Biochemist: The target is thioredoxin from Methanomicrobiales: MAVKVLSFYQDGCMGCLEQESINKEIEADLEIEIEAIDAKEHQEYISRYGLKVTPTTIILCDDQVVEKVEGILLQEEFLELLTKYL

The starting antibody Fv is: VH: QVQLQQSGAELVRPGTSVKVSCKASGYDFTSAELEWIKQRPGQGLEWIGVINPLFDAINYNEKFRVKATLTADKSSSTAYMQLSSLTSDDSAVYFCARDWFNYWGQGTLVTVSA VL: DIVMTQAAPSVPVTPGESVSISCRSSKSLTRSDGTSPLFWFLQRPGQSPQVLIYRGSDRASGVPDRFSGSGSGTAFTLRISRVEAEDVGVYYCMQFLQDPLTFGSGTRLEIK

In silico complex, binder last:
């Protein structure tokens, strides 16, 4: 059971700057790595994951999307979502 | 080299609308969000909202959601803000900014006068 | 909305002196990693605002090291060491913890 967390961002996105801070806290708390991906530089993911906004958080379990959260994902909800799959 | 060039000053009557432009150059217009900010004389700065040209997405300060309409034209690399039903409270300098406020337009003075 | 308060509307300074500008928020801004989602801006007369400090203490590119940001929780300070004539203008803090983004009322730095 491989859990991967993708965090899509874009330069100048204020919510993305805040999500970066939240992601660092989650990484420290759960000792996991969250992959930060620039949506402009990796536009293939826009179609693949149906991205409509940044930030967007994708949680994959065995390479399948199990969570897609559009907009800022606050720490309490993020922990709650991740504990379902960890 | 990044530049945000705003349209010129506007003198308009109450009850009308005005459209301010912000033309971007020196970067890929879709690479970053663009913010709009209001500054009235003797009063501070107010955030109006943000437009994201990559996703065609807009987020407004609730205070401005009826007053302001944000749009963008990717082919001309130009963002627009329309202010409707103008009153004297709308008299201000309006700025566009991008990249976590690292780059600002020069400002557009809007004066609403009977 | 998070209210940002700059209690001093102006601060007079003699060139070469140091000065501090205060900003308070109605809600704690500081994350557990010690960062605060807070900007400091300078608006010189007749110019657009310019970022000085982001995330509470990080200097923007090209900003001299005599500008420094500090503080946590609800209280933040911009310190300007050895003030120069070009530092004249209005200083604003801004929070980006939550929408809407909100600014302090500004503190004008004046040469006496």
């Amino acid at each position: 059971m491989a859990v991967k967390v993708l965090s899509f961002y874009q330069d100048g996105c204020m919510g993305c700057l805040e999500q970066e801070s939240i992601n660092k806290e989650i990484e420290a708390d759960l000792e996991i790595e969250i992959e930060a991906i620039d949506a402009k530089e990796h536009q293939e993911y826009i179609s693949r994951y149906g991205l409509k906004v940044t930030p967007t958080t994708i949680i994959l379990c065995d390479d399948q999307v199990v969570e897609k959260v559009e907009g800022i994902l606050l720490q309490e909800e993020f922990l709650e979502l991740l504990t379902k799959y960890l | 080299q990044v530049q945000l060039q705003q349209s010129g000053a506007e003198l308009v009557r109450p009850g009308t609308s005005v459209k301010v432009s912000c033309k971007a150059s020196g970067y890929d217009f879709t690479s970053a969000e663009l913010e709009w900010i209001k500054q009235r004389p003797g009063q501070g700065l107010e955030w109006i909202g943000v437009i994201n040209p990559l996703f065609d997405a807009i987020n407004y300060n609730e205070k401005f959601r009826v007053k302001a309409t944000l749009t963008a034209d990717k082919s001309s690399s130009t963002a627009y803000m329309q202010l409707s039903s103008l009153t004297s409270d709308d008299s201000a300098v309006y700025f566009c900014a991008r990249d976590w406020f690292n780059y600002w337009g020069q400002g557009t003075l809007v004066t609403v006068s009977a | 909305d998070i209210v940002m308060t700059q209690a001093a509307p102006s601060v007079p300074v003699t060139p070469g002196e140091s000065v501090s500008i205060s900003c308070r928020s109605s809600k704690s801004l500081t994350r557990s990693d010690g960062t605060s989602p807070l900007f400091w801006f300078l608006q010189r007369p007749g110019q657009s605002p310019q970022v000085l400090i982001y995330r509470g203490s990080d200097r923007a590119s090209g900003v001299p090291d005599r500008f420094s940001g500090s503080g946590s929780g609800t209280a933040f300070t911009l310190r300007i060491s050895r003030v120069e004539a070009e530092d004249v203008g209005v200083y604003y803090c801004m929070q980006f913890l939550q929408d809407p983004l909100t600014f302090g009322s500004g503190t004008r730095l004046e040469i006496k």

Structural biologist: All structures and effects of sequence changes here are computed predictions, not measurements.

Biochemist: Numbering sequentially along the antibody's heavy (HC) and light (LC) chains, LC F96 rests on target M14 and L17. Is LC F96→L worth synthesizing for tighter binding?

Structural biologist: No, predicted binding is far worse, so the starting design remains our reference. The variant cannot be placed reliably, though the large ring is plausibly needed to cover those hydrophobic residues.

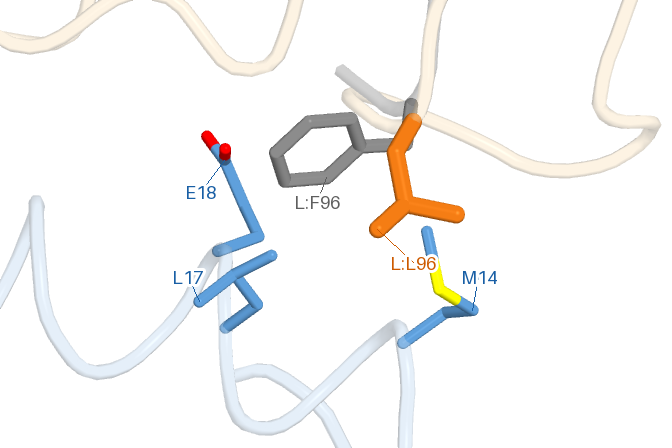
LC F96→L overlaid on the earlier pose, with the old side chain gray, the new orange, and target M14, L17 and E18 blue. Only one of the repeated predictions is pictured each time, with dashes for its possible hydrogen bonds; the description keeps to bonds found in a majority of the models.

Biochemist: HC E33 lies against target G12 and C13. Does HC E33→P improve binding, or is it a liability?

Structural biologist: It greatly improves predicted binding and becomes the reference. Proline keeps both contacts and adds target Q10. It probably suits this loop better than a charged side chain, and may stiffen its own.

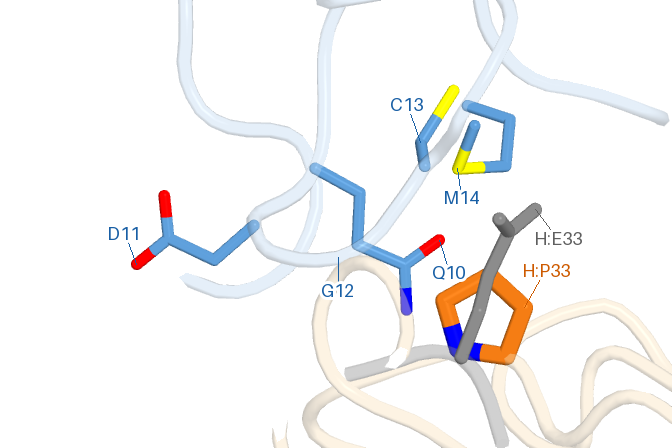
HC E33→P beside target Q10, G12 and C13.

Biochemist: HC A57 and LC T35 graze target K52 and S21 respectively, while LC F39 contacts target M14 and L17. What's the verdict on HC A57→F + LC T35→R + LC F39→M?

Structural biologist: Favourable: modelled binding improves, and all three carry forward. HC F57 meets target V53, LC R35 has no stable partner, and LC M39 only brushes target M14. The new hydrophobic contact may help, but no replacement is tested alone.

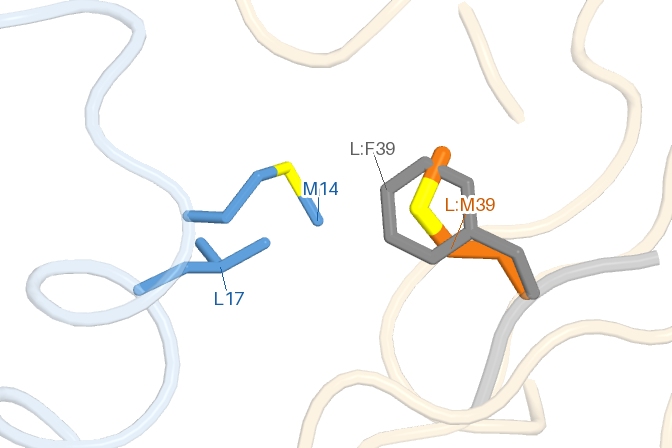
LC F39→M beside target M14 and L17.

Biochemist: HC N52 hydrogen-bonds to target Q10, HC F55 nestles against target I46 and L51 through T54, and LC R55 touches target L17 and pairs with E20. How does HC N52→G + HC F55→P + LC R55→K fare against the reference?

Structural biologist: It is predicted to fare worse. Glycine loses the hydrogen bond, proline leaves the patch, and lysine keeps only target L17. Lost aromatic packing and the lost salt bridge could both contribute.

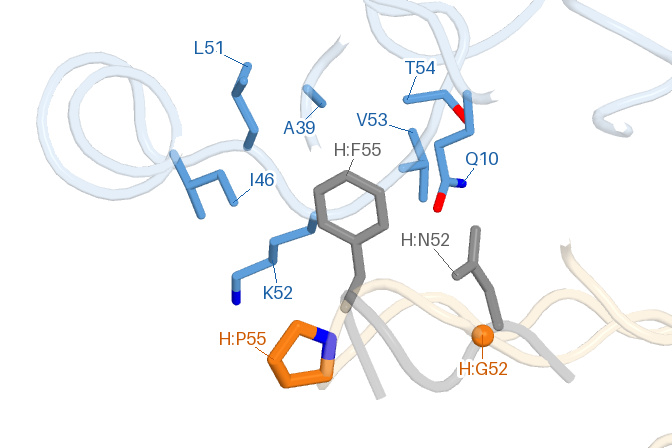
HC N52→G + HC F55→P beside target Q10, I46 and V53.

Biochemist: HC W100 covers target D11, G12, M14 and L17, and hydrogen-bonds to the C13 backbone. Is HC W100→N worth making?

Structural biologist: No, expect weaker binding. Asparagine keeps the hydrogen bond but loses target D11 and L17, suggesting that tryptophan's broad surface matters.

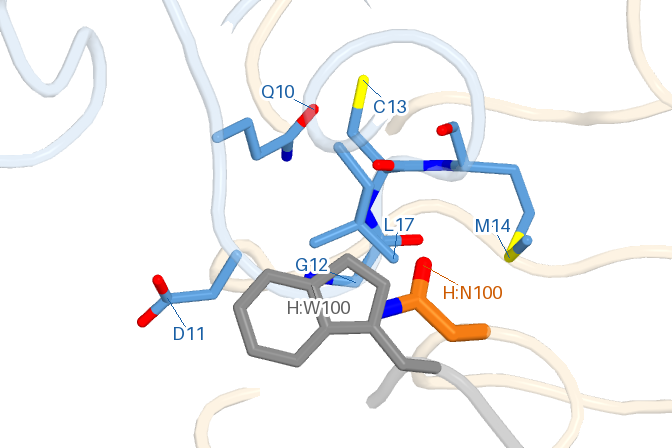
HC W100→N beside target D11, C13, M14 and L17.

Biochemist: Does HC N52→T, replacing a hydrogen-bond partner of target Q10, help or hurt?

Structural biologist: Neither; it's predicted to be neutral, so the reference stays. Threonine only skims target Q10, and the backbone bonds from HC T30 and S31 also go. That polar network seems dispensable.

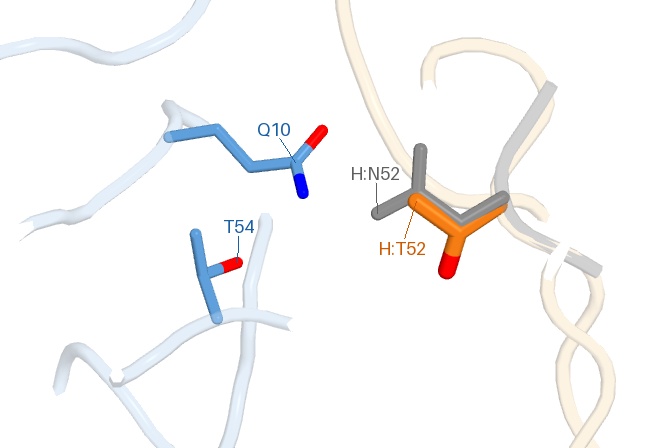
HC N52→T beside target Q10 and T54.

Biochemist: HC L54 contacts target Q10, A39, K40, Q43 and I46; LC Y54 and M94 graze target L17 and M14 respectively. What's the verdict on HC L54→Y + LC Y54→M + LC M94→V?

Structural biologist: Unfavourable, with weaker predicted binding. The new tyrosine retains only target K40 and I46, methionine still grazes target L17, and valine makes no lasting contact. Tyrosine may be too bulky, though the LC replacements could also matter.

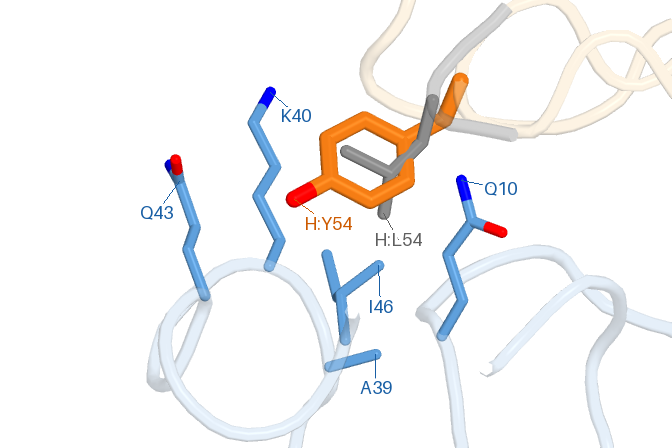
HC L54→Y beside target Q10, K40 and I46.

Biochemist: HC F57 touches target V53. LC S32 hydrogen-bonds to target E25, which lies near the like-charged LC D33. How does HC F57→L + LC S32→D + LC D33→L compare?

Structural biologist: It fares about equally in the predictions and isn't kept. HC L57 still touches target V53, and LC L33 packs against target E25, but LC D32 puts a new acid nearby. One repulsion may simply replace another.

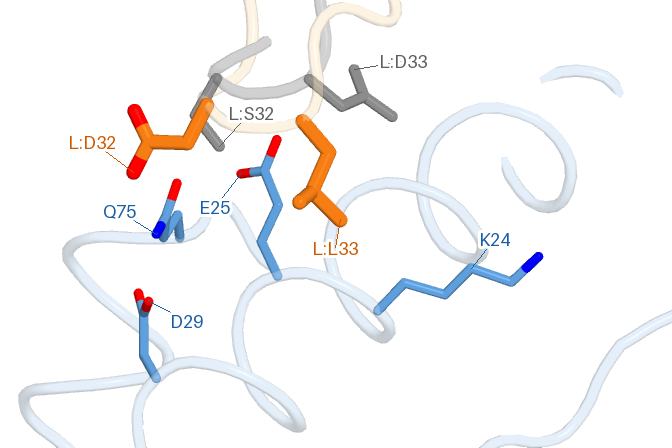
LC S32→D + LC D33→L beside target K24 and E25.

Biochemist: HC F55 occupies the patch around target I46 and V53; LC R31 forms salt bridges with target E18 and E25. Is HC F55→Y + LC R31→S worth synthesizing?

Structural biologist: No, it's predicted to bind worse. Tyrosine keeps the same contacts, while serine offers only a hydrogen bond to target E18. I suspect the lost positive charge, but cannot exclude a cost from tyrosine's hydroxyl.

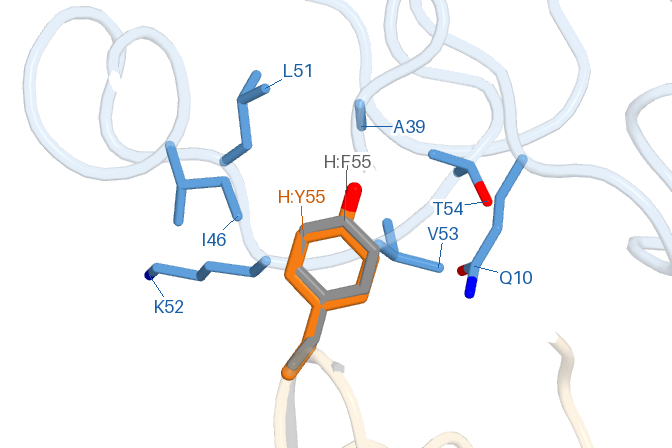
HC F55→Y beside target I46 and L51 through T54.

Biochemist: HC P33 rests on target G12 and C13, and HC W100 spans target D11 through M14, plus L17. Is HC P33→E + HC W100→A an improvement or a liability?

Structural biologist: A large predicted liability. Glutamate touches only target C13, and alanine only G12. Both replacements shrink the packing around this loop, which probably explains it.

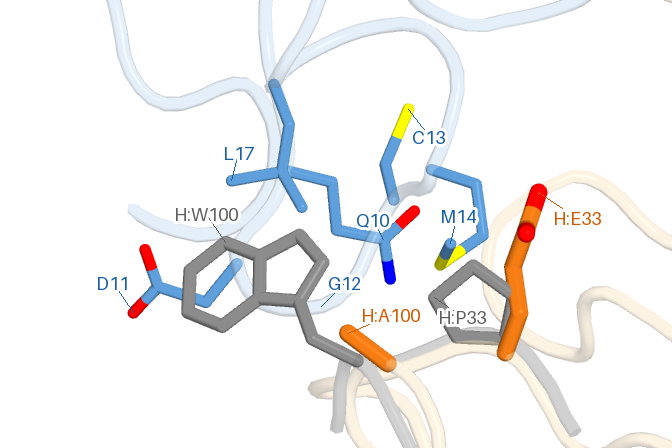
HC P33→E + HC W100→A beside target G12, C13 and M14.

Biochemist: HC A32 skims target Q10 through G12, and LC D33 still faces target E25. What's the verdict on HC A32→S + LC D33→L?

Structural biologist: Favourable: computed binding improves, making this the reference. Serine stays peripheral, while leucine packs against target K24 and E25, with a backbone hydrogen bond to the latter. Removing repulsion without adding another acid likely helps, although serine's share is unknown.

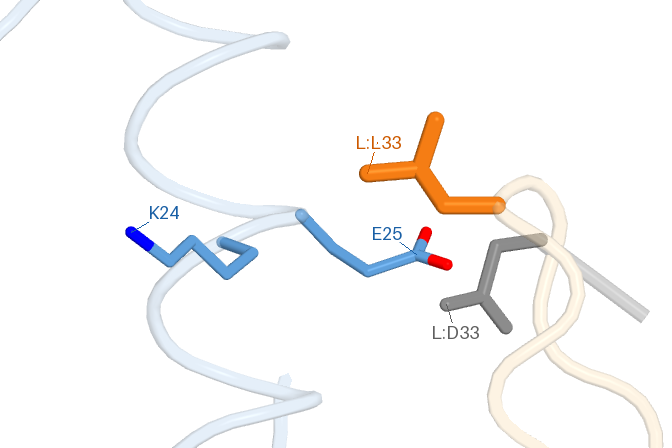
LC D33→L beside target K24 and E25.

Biochemist: HC N52 bonds to target Q10, and LC P37 leans on target E18. How does HC N52→F + LC P37→L fare?

Structural biologist: Worse, by prediction. Phenylalanine trades target Q10 for V53, and leucine keeps target E18. Since threonine loses the same hydrogen bond harmlessly, added bulk at either position seems the likelier cause.

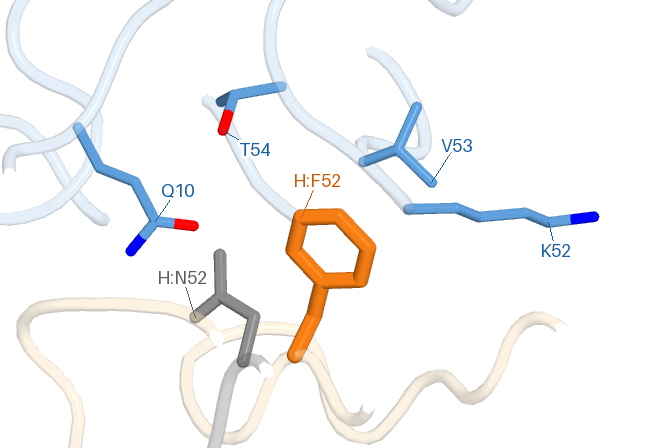
HC N52→F beside target Q10 and V53.

Biochemist: HC L54 contacts target Q10, K40 and I46, and HC D99 brushes target G12. LC R31 pairs with target E18 and lies along I22 and E25. Is HC L54→Y + HC D99→E + LC R31→G worth making?

Structural biologist: No, expect far weaker binding. Tyrosine loses target Q10, glutamate remains marginal, and glycine gives up the salt bridge and packing. This echoes earlier losses involving HC L54 and LC R31, without separating their effects.

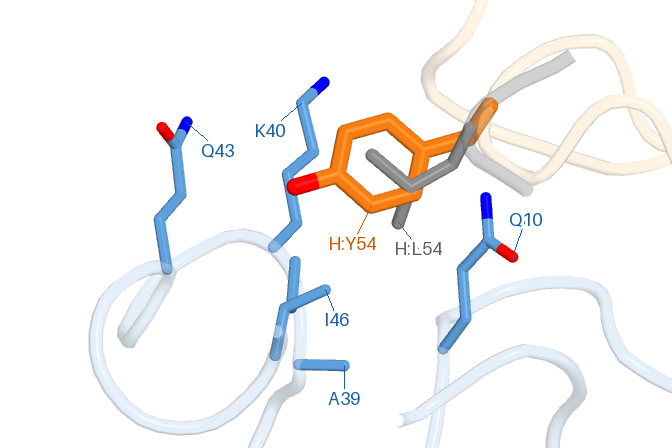
HC L54→Y beside target Q10, K40 and I46.

Biochemist: HC P33 sits on target G12 and C13. Does HC P33→N alone help or hurt?

Structural biologist: It hurts predicted binding badly. Asparagine hardly reaches the target loop. Being uncharged is evidently insufficient, so proline's shape or rigidity probably matters.

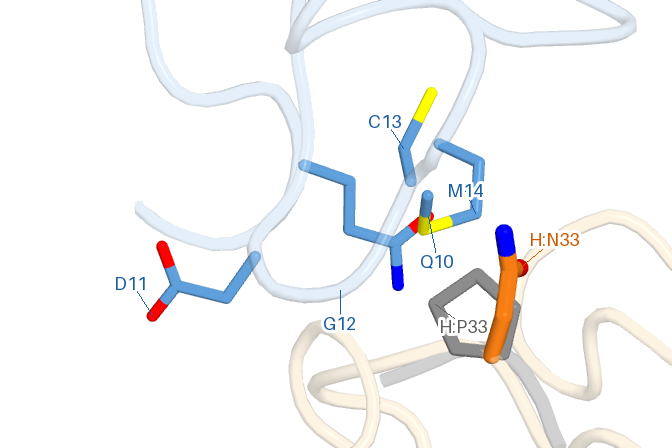
HC P33→N beside target G12 and C13.

Biochemist: HC W100 covers that loop and target M14 and L17; LC S32 hydrogen-bonds to target E25. What's the verdict on HC W100→P + LC S32→T?

Structural biologist: Unfavourable, with much weaker modelled binding. Proline touches only target G12, and threonine switches to target Q75. Losing tryptophan's surface and hydrogen bond is a likely contributor.

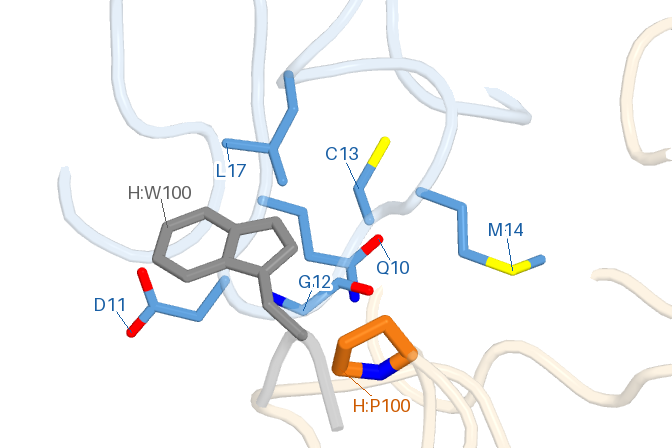
HC W100→P beside target G12, M14 and L17.

Biochemist: HC P33 and W100 both engage target G12 and C13. How does HC P33→Q + HC W100→P compare with the reference?

Structural biologist: It is predicted to fare far worse. Glutamine finds no stable partner, and proline reaches only target G12 and M14. Two anchors appear to be weakened together.

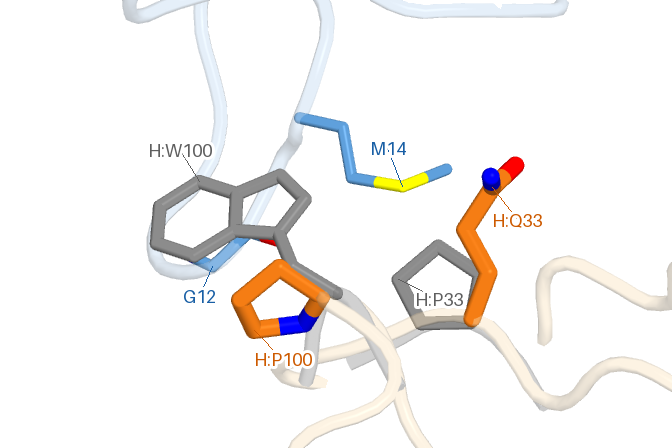
HC P33→Q + HC W100→P beside target G12 and M14, with the old binder overlaid on the new pose.

Biochemist: HC D28 forms a salt bridge with target K40, and HC S31 a backbone hydrogen bond to target Q10. Is HC D28→G + HC S31→G worth synthesizing?

Structural biologist: Probably not; predicted binding looks unchanged, and the reference stays. Both interactions disappear, perhaps cheaply because water can satisfy these polar groups instead.

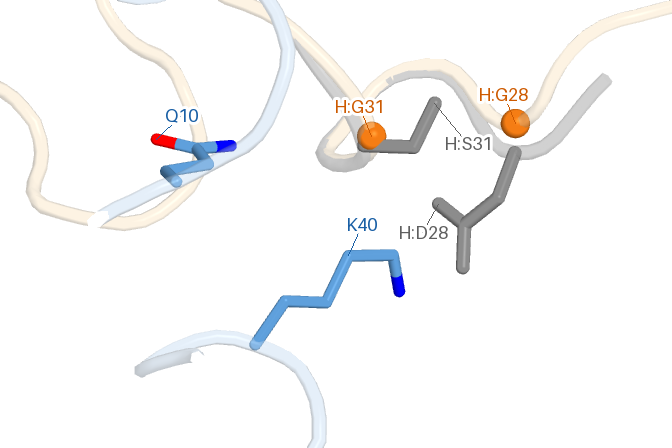
HC D28→G + HC S31→G beside target Q10 and K40.

Biochemist: Which design is best overall?

Structural biologist: The one carrying HC A32→S + HC E33→P + HC A57→F + LC D33→L + LC T35→R + LC F39→M. Its interface is confidently modelled, and its predicted binding is far better than the start's.

Its sequence is: VH: QVQLQQSGAELVRPGTSVKVSCKASGYDFTSSPLEWIKQRPGQGLEWIGVINPLFDFINYNEKFRVKATLTADKSSSTAYMQLSSLTSDDSAVYFCARDWFNYWGQGTLVTVSA VL: DIVMTQAAPSVPVTPGESVSISCRSSKSLTRSLGRSPLMWFLQRPGQSPQVLIYRGSDRASGVPDRFSGSGSGTAFTLRISRVEAEDVGVYYCMQFLQDPLTFGSGTRLEIK

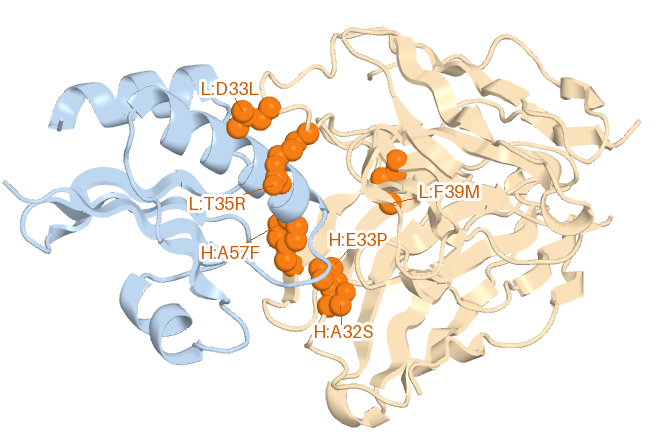
The final complex, with the target pale blue, the binder pale orange and changed side chains as orange spheres.

Biochemist: What does this target want from a binder?

Structural biologist: The predictions favour close packing around target G12, C13, M14 and L17: proline at HC 33, tryptophan at HC 100 and phenylalanine at LC 96. Single replacements support each.

Less certainly, combined replacements favour leucine at HC 54 and phenylalanine at HC 55 against target I46, with a hydrophobic HC 57 on target V53. Along the target's acidic helix, they favour arginines at LC 31 and 55, pairing with target E18 and E20, and leucine at LC 33.

They argue against shrinking the aromatic anchors, placing polar side chains at HC 33 or acids near target E25, and perhaps putting bulky rings at HC 52 or 54. The hydrogen bonds to target Q10 and the salt bridge to target K40 look more negotiable.